# Reshaping an antibody against a TusA family sulfurtransferase

Our target is a sulfurtransferase of the TusA family, from Thermoprotei. The site is a mostly helical surface, with hydrophobic side chains bordered by charged ones and a short glycine loop. Our binder is an antibody Fv, numbered sequentially along each chain.

Here is the target: MSSEKKRFTIDLEKEAVTCGGVVAAILTNLKRVKPGEELYVKAGEDQIKELNEILDLLNRHEIIKIITKYSDREYILMRLK

And here is the starting antibody: VH: QVQLVQSGAEVKKPGSSVKVSCKASGGTFNILDASWVRQAPGQGLEWMGWIDLGFGLTNYAQKFQGRVIITADESSNTAYMELNSLKSEDTAVYYCAKGKAIKFGGLFLPDNEALTIWGQGTMVTVSS VL: DIVLTQTPLSLPVSLGDQASISCRSSQSLLTSNGITYLHWYLQKPGQSPKLLIYKVSNRFSGVPDRFSGSGSGTDFTLKISRVEAEDLGVYFCSQTTSFYLVTFGAGTKLELK

Co-folded model of the target and the binder:
């Protein structure tokens, strides 16, 4: 019996620059995350507003739920659909 | 080259609903996102809301929350805006518009881009 | 909600004049990636709006170099160095700081004296 949960990791300070922003980095990585799998997200202080906005939108549409909130900059999310 | 073609003008009574269509044509792409913007006669532009079919995301301006429904049909390459409980103040030209799509692993997102492609507009007149 | 305030609301000109249109935001439009998503559109009578300038200062394809945009934070300006007849119409500033929430200024009508 093996139940593996993948946890994908995003460092937004690194990835938002290369992906063209916080939103682009989140959505690009979220595409790789299957329903039931988790995404760890860490952001810089200047990314808090944009991160909160996209997470609120995704949560309201039940695309994700927040499993753990360590701070306004650090989350574990689960993809729902 | 790429065009957004909207349905024709409509005359409606107060309390009814209207559904405006916006079909993408010309060039090779599917409509996966659209914004709706309206303009009352002699007035400015007013953003109503937006849809992205890649993730099933919608968002509406607070003023229209509860009255507007924005949908799209990927198979017909068409977006729709439905406005319910019409009032005379809803008399306006309704535009669909989209930004240049940015592709991220199969997603098309208006990643904070300007609206570069606009439909021709649909006049909706609400009168008794 | 981000409010964009345009001034003036009406700008009478003669052909060949320099024109300057202001757009002020109720809050800073700077994002975490250092990009400011402030845009300018022109709407001629009976037409749909058309993009002129995106991200403060970038001219859209086909836009003449007599159009220039500038500004930062909350204060932005569109300038036309020598107004031509084809430039008449209503100019709107717009912001897309949050990709799913767009606002427009009230517009500035550029018209002949």
């Amino acid at each position: 019996m093996s139940s593996e949960k993948k946890r994908f990791t995003i460092d937004l300070e690194k990835e938002a620059v290369t992906c063209g922003g916080v939103v682009a980095a989140i959505l690009t990585n979220l595409k790789r995350v299957k329903p039931g799998e988790e995404l760890y997200v860490k952001a810089g202080e200047d990314q808090i507003k944009e991160l909160n906005e996209i997470l609120d939108l995704l949560n309201r549409h039940e695309i994700i739920k927040i499993i753990t909130k360590y701070s306004d900059r650090e989350y574990i999310l689960m993809r729902l659909k | 080259q790429v065009q957004l073609v909207q349905s024709g003008a409509e005359v409606k009574k107060p309390g009814s609903s209207v559904k405006v269509s916006c079909k993408a044509s010309g060039g090779t792409f599917n409509i996966l996102d659209a914004s709706w913007v309206r303009q009352a006669p002699g007035q400015g532009l007013e953003w109503m809301g937006w849809i992205d079919l890649g993730f099933g995301l919608t968002n509406y301006a607070q003023k229209f929350q509860g009255r507007v429904i924005i949908t799209a049909d990927e198979s017909s390459n068409t977006a729709y805006m439905e406005l319910n409980s019409l009032k005379s103040e809803d008399t306006a030209v309704y535009y669909c518009a989209k930004g240049k799509a940015i592709k991220f692993g199969g997603l098309f997102l208006p990643d904070n881009e300007a609206l570069t492609i606009w439909g021709q507009g649909t006049m909706v007149t609400v009168s008794s | 909600d981000i409010v964009l305030t345009q001034t003036p609301l009406s700008l009478p000109v003669s052909l060949g004049d320099q024109a300057s249109i202001s757009c002020r935001s109720s809050q800073s439009l700077l994002t975490s990636n250092g990009i400011t998503y402030l845009h300018w559109y022109l709407q001629k009578p009976g037409q749909s709006p058309k993009l002129l300038i995106y991200k403060v200062s970038n001219r859209f394809s086909g836009v003449p170099d007599r159009f220039s945009g500038s500004g930062s934070g909350t204060d932005f300006t569109l300038k036309i160095s020598r107004v031509e007849a084809e430039d008449l119409g209503v100019y709107f500033c717009s912001q897309t700081t949050s990709f799913y929430l767009v606002t427009f200024g009230a517009g500035t009508k550029l018209e002949l004296k």

Every structure here is computed, and every effect on binding is a prediction model's judgment of the interface, not a measurement.

At the outset, heavy-chain CDR-H2 lies against target L27, L30 and the stretch from L57 to I63, while CDR-H3 reaches from target C19 to K31. The light chain covers target V23 and the helix running from D46 through L57. Each trial mutates the best design so far, which we call the template.

## Trial 1: heavy-chain T58S and light-chain S98T

Introduced into the template, heavy-chain T58S and light-chain S98T produce no net change in predicted binding. Heavy-chain 58 hydrogen-bonds to target H61 through its backbone, which serine does just as well. Light-chain T98 only grazes target E53, where serine makes a hydrogen bond, and some packing nearby is lost. We keep the template.

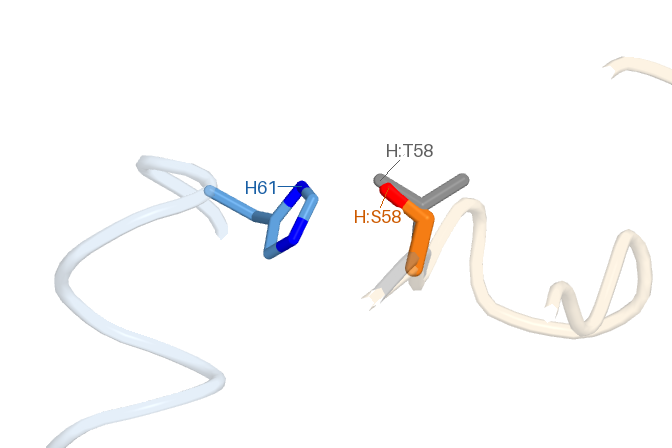
Heavy-chain T58S beside target H61, with the old side chain gray, the new one orange and the target blue. Here and below, any dashes link polar atoms that lie close in one sampled model; the text goes by what most predictions agree on, which may be fewer bonds.

## Trial 2: light-chain F99L

Carrying light-chain F99L, the antibody is predicted to be a weaker binder than the template. This CDR-L3 phenylalanine rests on target V23, I54 and L57. Leucine may fill that space less well here, but the variant has no reliable pose to inspect. F99 stays.

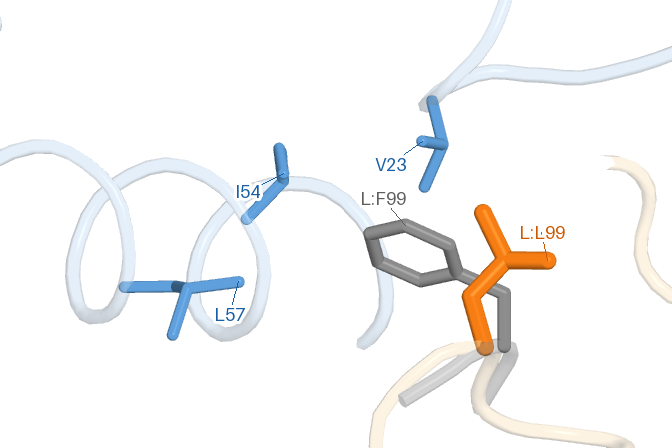
Light-chain F99L, overlaid on the earlier pose, with target V23, I54 and L57.

## Trial 3: heavy-chain N59H, light-chain T31I and N33L

After heavy-chain N59H and light-chain T31I and N33L, we expect a loss in affinity. Heavy-chain N59 normally packs against target L57 and hydrogen-bonds to R60. The two CDR-L1 residues skim target E50 and the glycine loop, where greasy replacements may be unwelcome. The model cannot place this variant confidently, so the cause stays open, and we drop all three.

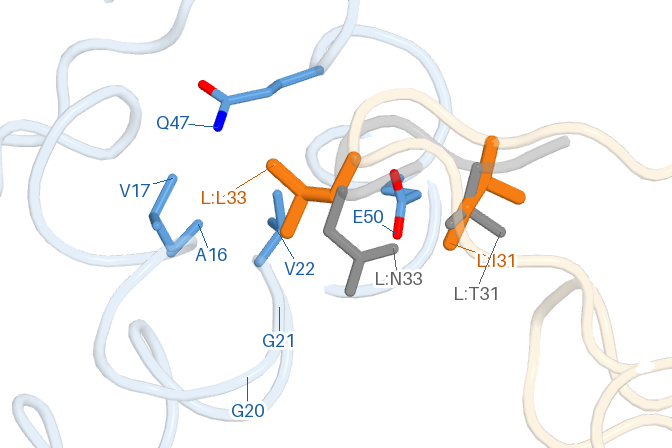
Light-chain T31I and N33L, overlaid on the earlier pose, near target G20, G21 and E50.

## Trial 4: heavy-chain G56L and T58S, light-chain S98H

Once heavy-chain G56L and T58S and light-chain S98H are introduced, the antibody becomes a weaker binder in the model, with no dependable pose. In the template, both heavy-chain backbones bond to target H61, and light-chain S98 bonds to target E53. Since T58S was tolerated earlier, the two bulkier replacements are the likelier culprits. None is kept.

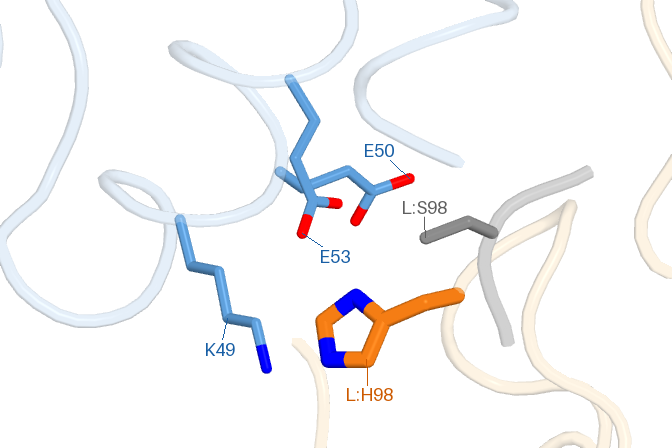
Light-chain S98H beside target K49, E50 and E53.

## Trial 5: light-chain Y100F

Introduced into the template, light-chain Y100F produces a predicted gain in binding. The tyrosine packs against target E53 and L57 and hydrogen-bonds to the E53 backbone. Phenylalanine gives up that bond but adds target I54, while neighboring light-chain F99 lets go of I54 and L57. This patch apparently prefers a plain hydrophobic ring. We carry Y100F forward.

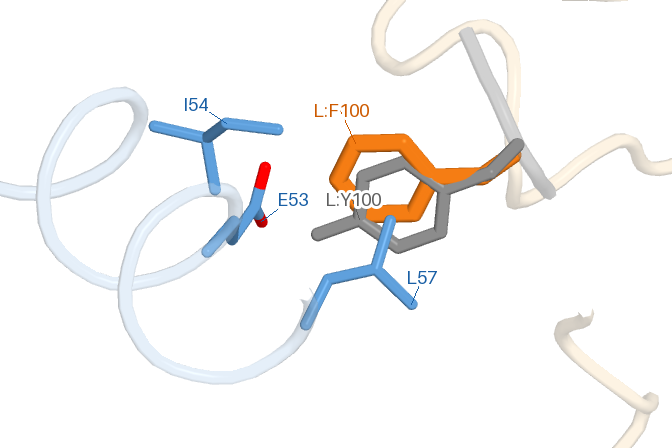
Light-chain Y100F with target E53, I54 and L57.

## Trial 6: heavy-chain F55L and L109H

Carrying heavy-chain F55L and L109H, the antibody is predicted to bind more strongly. In CDR-H2, position 55 keeps target L27 and trades L30 and I63 for K31. In CDR-H3, position 109 leaves target A24 and L27 to pack against and hydrogen-bond with T28.

Around them, heavy-chain W50 reaches target L27, heavy-chain D52 forms a salt bridge with target K31, and light-chain F100 picks up target V23. Hydrogen bonds from heavy-chain G56 and N59 and light-chain S98 disappear. The new packing and charge pairing seem to outweigh them, though we cannot credit either mutation alone. Both join the template.

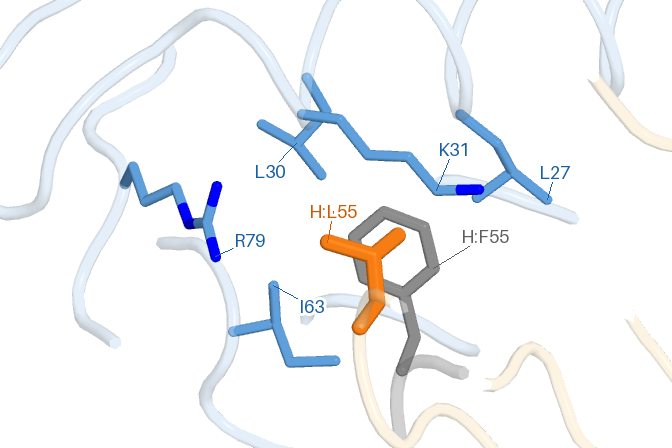
Heavy-chain F55L among target L27, L30, K31 and I63.

## Trial 7: light-chain F99L

After light-chain F99L, the model shows a large loss in affinity. The phenylalanine now spans target V23 and L27, whereas leucine reaches only V23. Nothing replaces the L27 contact, which plausibly explains the drop. The template stands.

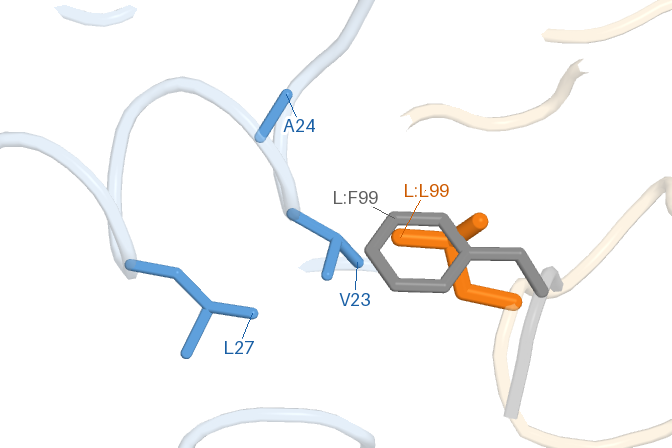
Light-chain F99L with target V23, A24 and L27.

## Trial 8: heavy-chain N59F and light-chain S32R

Once heavy-chain N59F and light-chain S32R are introduced, predicted binding becomes far weaker. Heavy-chain N59 lies against target L57, and light-chain S32 nestles against target D46 and Q47 while hydrogen-bonding to E50. Arginine might seem suited to those acids, but either replacement could be too large. No trustworthy pose tells us which, and we discard both.

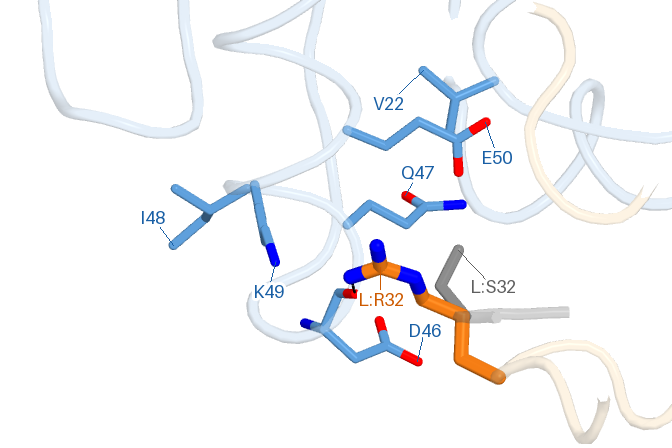
Light-chain S32R near target D46, Q47 and E50.

## Trial 9: heavy-chain H109Y and light-chain L38F

Introduced into the template, heavy-chain H109Y and light-chain L38F produce a computed gain in binding. Histidine engages only target T28. The longer tyrosine packs against target E15, C19, A25 and T28, and hydrogen-bonds to E15. Heavy-chain L107 and P110 also settle onto target T28 and A24, respectively. Light-chain 38 makes no lasting target contact either way, so tyrosine is the more obvious explanation, though an indirect effect remains possible. We keep both.

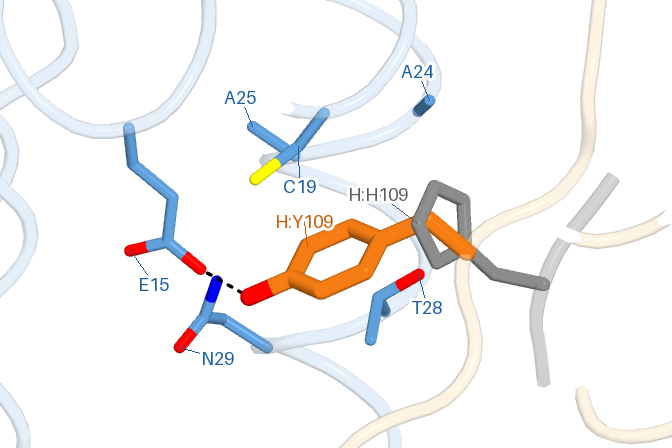
Heavy-chain H109Y with target E15, C19, A25 and T28.

## Trial 10: light-chain F99L

Carrying light-chain F99L, this template is predicted to be a far weaker binder. Here the ring covers target V23, A24 and L27. Leucine presumably covers less, but the variant's pose is too uncertain to say. We retain F99.

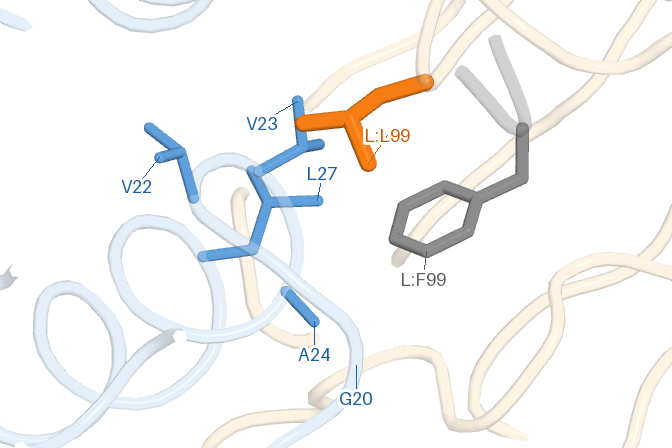
Light-chain F99L, overlaid on the earlier pose, near target V23, A24 and L27.

## Trial 11: heavy-chain E113R

After heavy-chain E113R, we expect a gain in affinity. The CDR-H3 glutamate has no steady partner on the target. Arginine, long and rich in hydrogen-bond donors, reaches the backbone of target G20, and light-chain Y37 now bonds there too. Holding this exposed backbone seems to repay what heavy-chain Y109 loses at target E15 and A25. R113 enters the template.

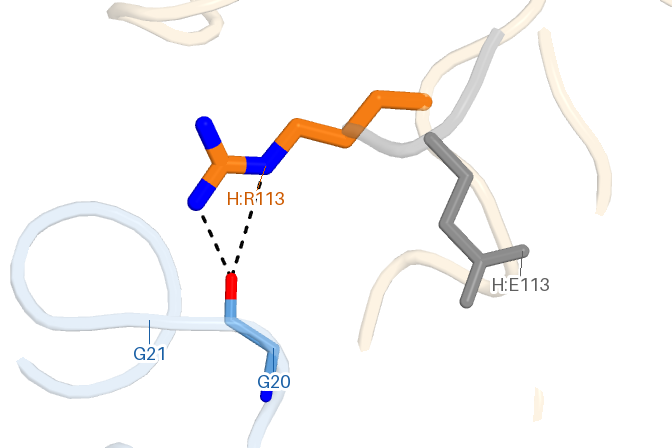
Heavy-chain E113R beside target G20 and G21.

## Trial 12: heavy-chain D33Q, light-chain F60Y and F99L

Once heavy-chain D33Q and light-chain F60Y and F99L are introduced, the antibody becomes a tighter binder in the model. Heavy-chain 33, previously without steady contact, now brushes target L27 and K31. Light-chain 60 remains out of contact. Light-chain 99 keeps target V23 and exchanges L27 for A24, while heavy-chain F104 gains target T18.

These modest changes do not clearly explain the gain. The companion mutations, or the recently added R113, may make leucine acceptable where it previously was not. All three mutations go forward.

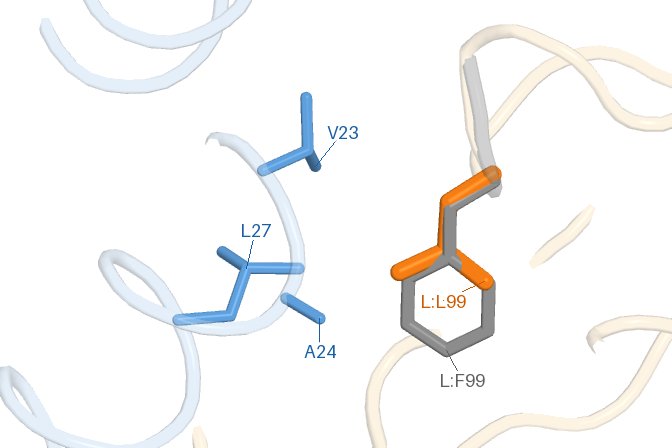
Light-chain F99L against target V23, A24 and L27.

## Trial 13: heavy-chain L57Y, N59L and R113N

Introduced into the template, heavy-chain L57Y, N59L and R113N produce a large predicted loss in binding, and no convincing pose. Heavy-chain L57 fits among target L57, L58, H61 and I63, where tyrosine may be too bulky. Heavy-chain N59 borders that patch, and an asparagine at 113 is probably too short to reach target G20. Any could be responsible, and we keep none.

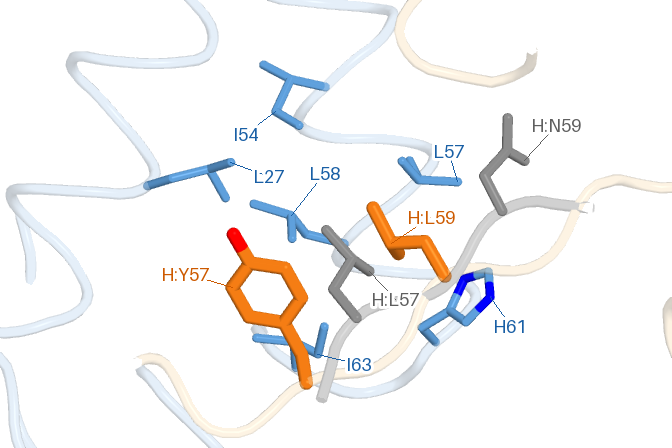
Heavy-chain L57Y and N59L near target L57, L58, H61 and I63.

## Trial 14: heavy-chain Y109G

Carrying heavy-chain Y109G, the antibody is predicted to bind far more weakly. Glycine loses the tyrosine's packing against target C19 and T28, and the pose shifts. Heavy-chain W50 leaves target L27, and heavy-chain D52 and L55 leave target K31, although light-chain S98 regains its bond to target E53. This single mutation suggests that the ring helps position the whole antibody. Y109 stays.

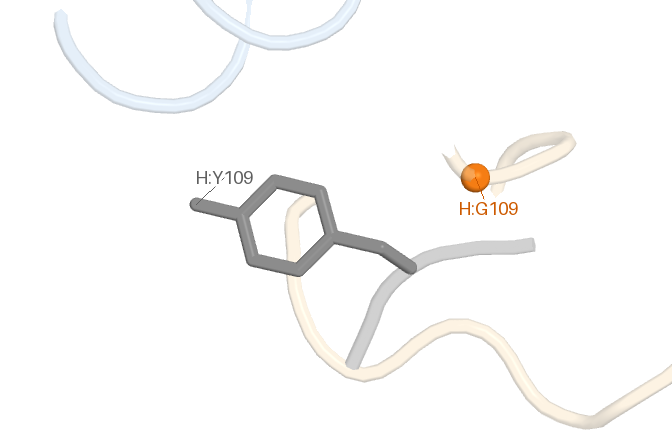
Heavy-chain Y109G, with the old binder overlaid on the new pose and no target residue close enough to draw.

## Trial 15: heavy-chain G54E and L55N

After heavy-chain G54E and L55N, the model shows a large loss in affinity. The glutamate forms a salt bridge with target K31, which glycine merely grazes, but heavy-chain D52 loses its own. Asparagine keeps only target L27 from leucine's contacts with L27, L30 and K31. Heavy-chain W50 and L57 also shed packing, despite gains elsewhere. We seem to have swapped one salt bridge for another while sacrificing hydrophobic contact, and we set both mutations aside.

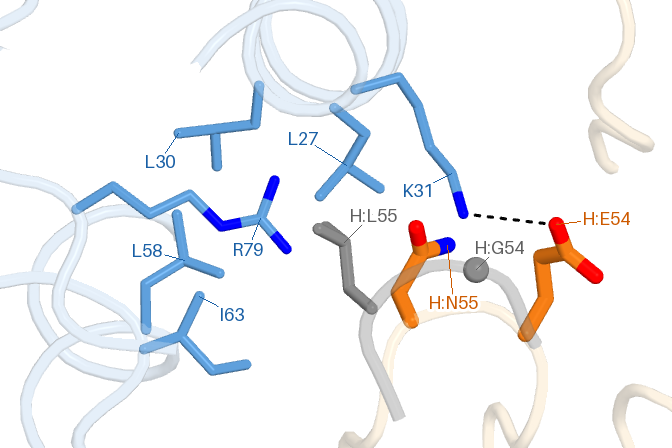
Heavy-chain G54E and L55N near target L27, L30 and K31.

## Trial 16: heavy-chain F104N and Y109N, light-chain L99V

Once heavy-chain F104N and Y109N and light-chain L99V are introduced, predicted binding becomes far weaker. Heavy-chain 104 loses target T18 and C19, heavy-chain 109 slips from target C19 and T28 to A24, and light-chain 99 retains only target V23. The pose shifts, and heavy-chain W50 and L107 lose their packing too. Shrinking these side chains probably removes too much surface, though we cannot apportion the loss. The template stands.

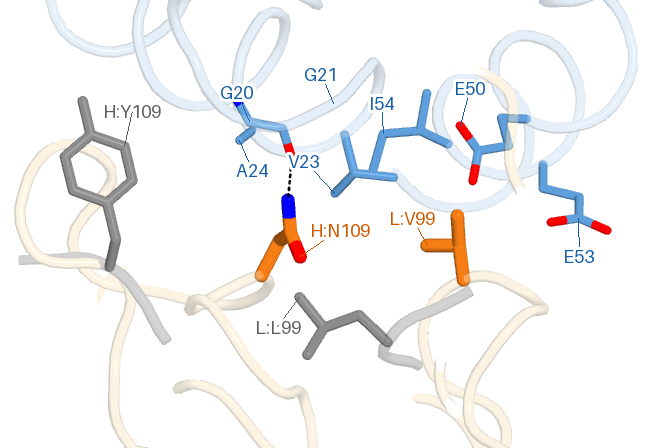
Heavy-chain Y109N and light-chain L99V, with the old binder overlaid on the new pose, near target V23 and A24.

## What this target wants

The best design comes from trial 12 and is predicted to bind far better than the start, with a confidently modelled interface. It carries heavy-chain D33Q, F55L, L109Y and E113R, and light-chain L38F, F60Y, F99L and Y100F.

Here is its sequence: VH: QVQLVQSGAEVKKPGSSVKVSCKASGGTFNILQASWVRQAPGQGLEWMGWIDLGLGLTNYAQKFQGRVIITADESSNTAYMELNSLKSEDTAVYYCAKGKAIKFGGLFYPDNRALTIWGQGTMVTVSS VL: DIVLTQTPLSLPVSLGDQASISCRSSQSLLTSNGITYFHWYLQKPGQSPKLLIYKVSNRYSGVPDRFSGSGSGTDFTLKISRVEAEDLGVYFCSQTTSLFLVTFGAGTKLELK

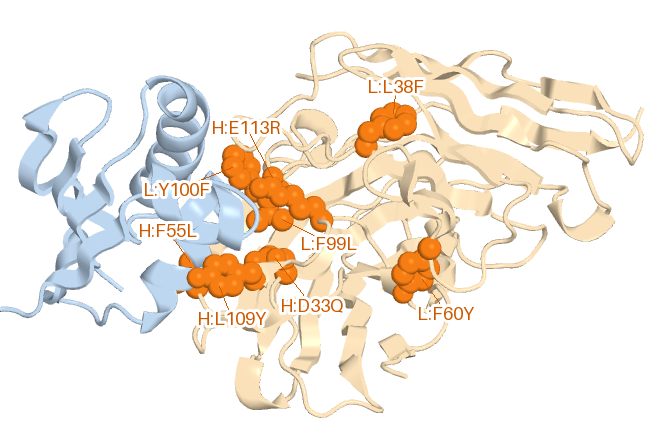
The final complex, with the target pale blue, the binder pale orange and the changed side chains as orange spheres.

The predictions favor broad hydrophobic coverage of the helices. Heavy-chain Y109 and F104 put rings against target C19 and its surroundings, heavy-chain W50 and L55 cover target L27, and heavy-chain L57 fits between target L57 and I63. Light-chain F100 serves target V23, I54 and L57 with a ring that needs no hydroxyl. Light-chain 99 depends on context: leucine is disfavored alone in earlier templates, yet belongs to the best combination.

Around that core, the predictions favor well-placed polar partners: heavy-chain D52 for target K31, heavy-chain R113 and light-chain Y37 for the target G20 backbone, heavy-chain 58 for target H61, and a small light-chain S32 for target E50.

Above all, they argue against stripping the ring from heavy-chain 109. More tentatively, because these mutations come in groups, they discourage small polar residues at heavy-chain 55 and 104, and added bulk at heavy-chain 56, 57 and 59 or light-chain 32.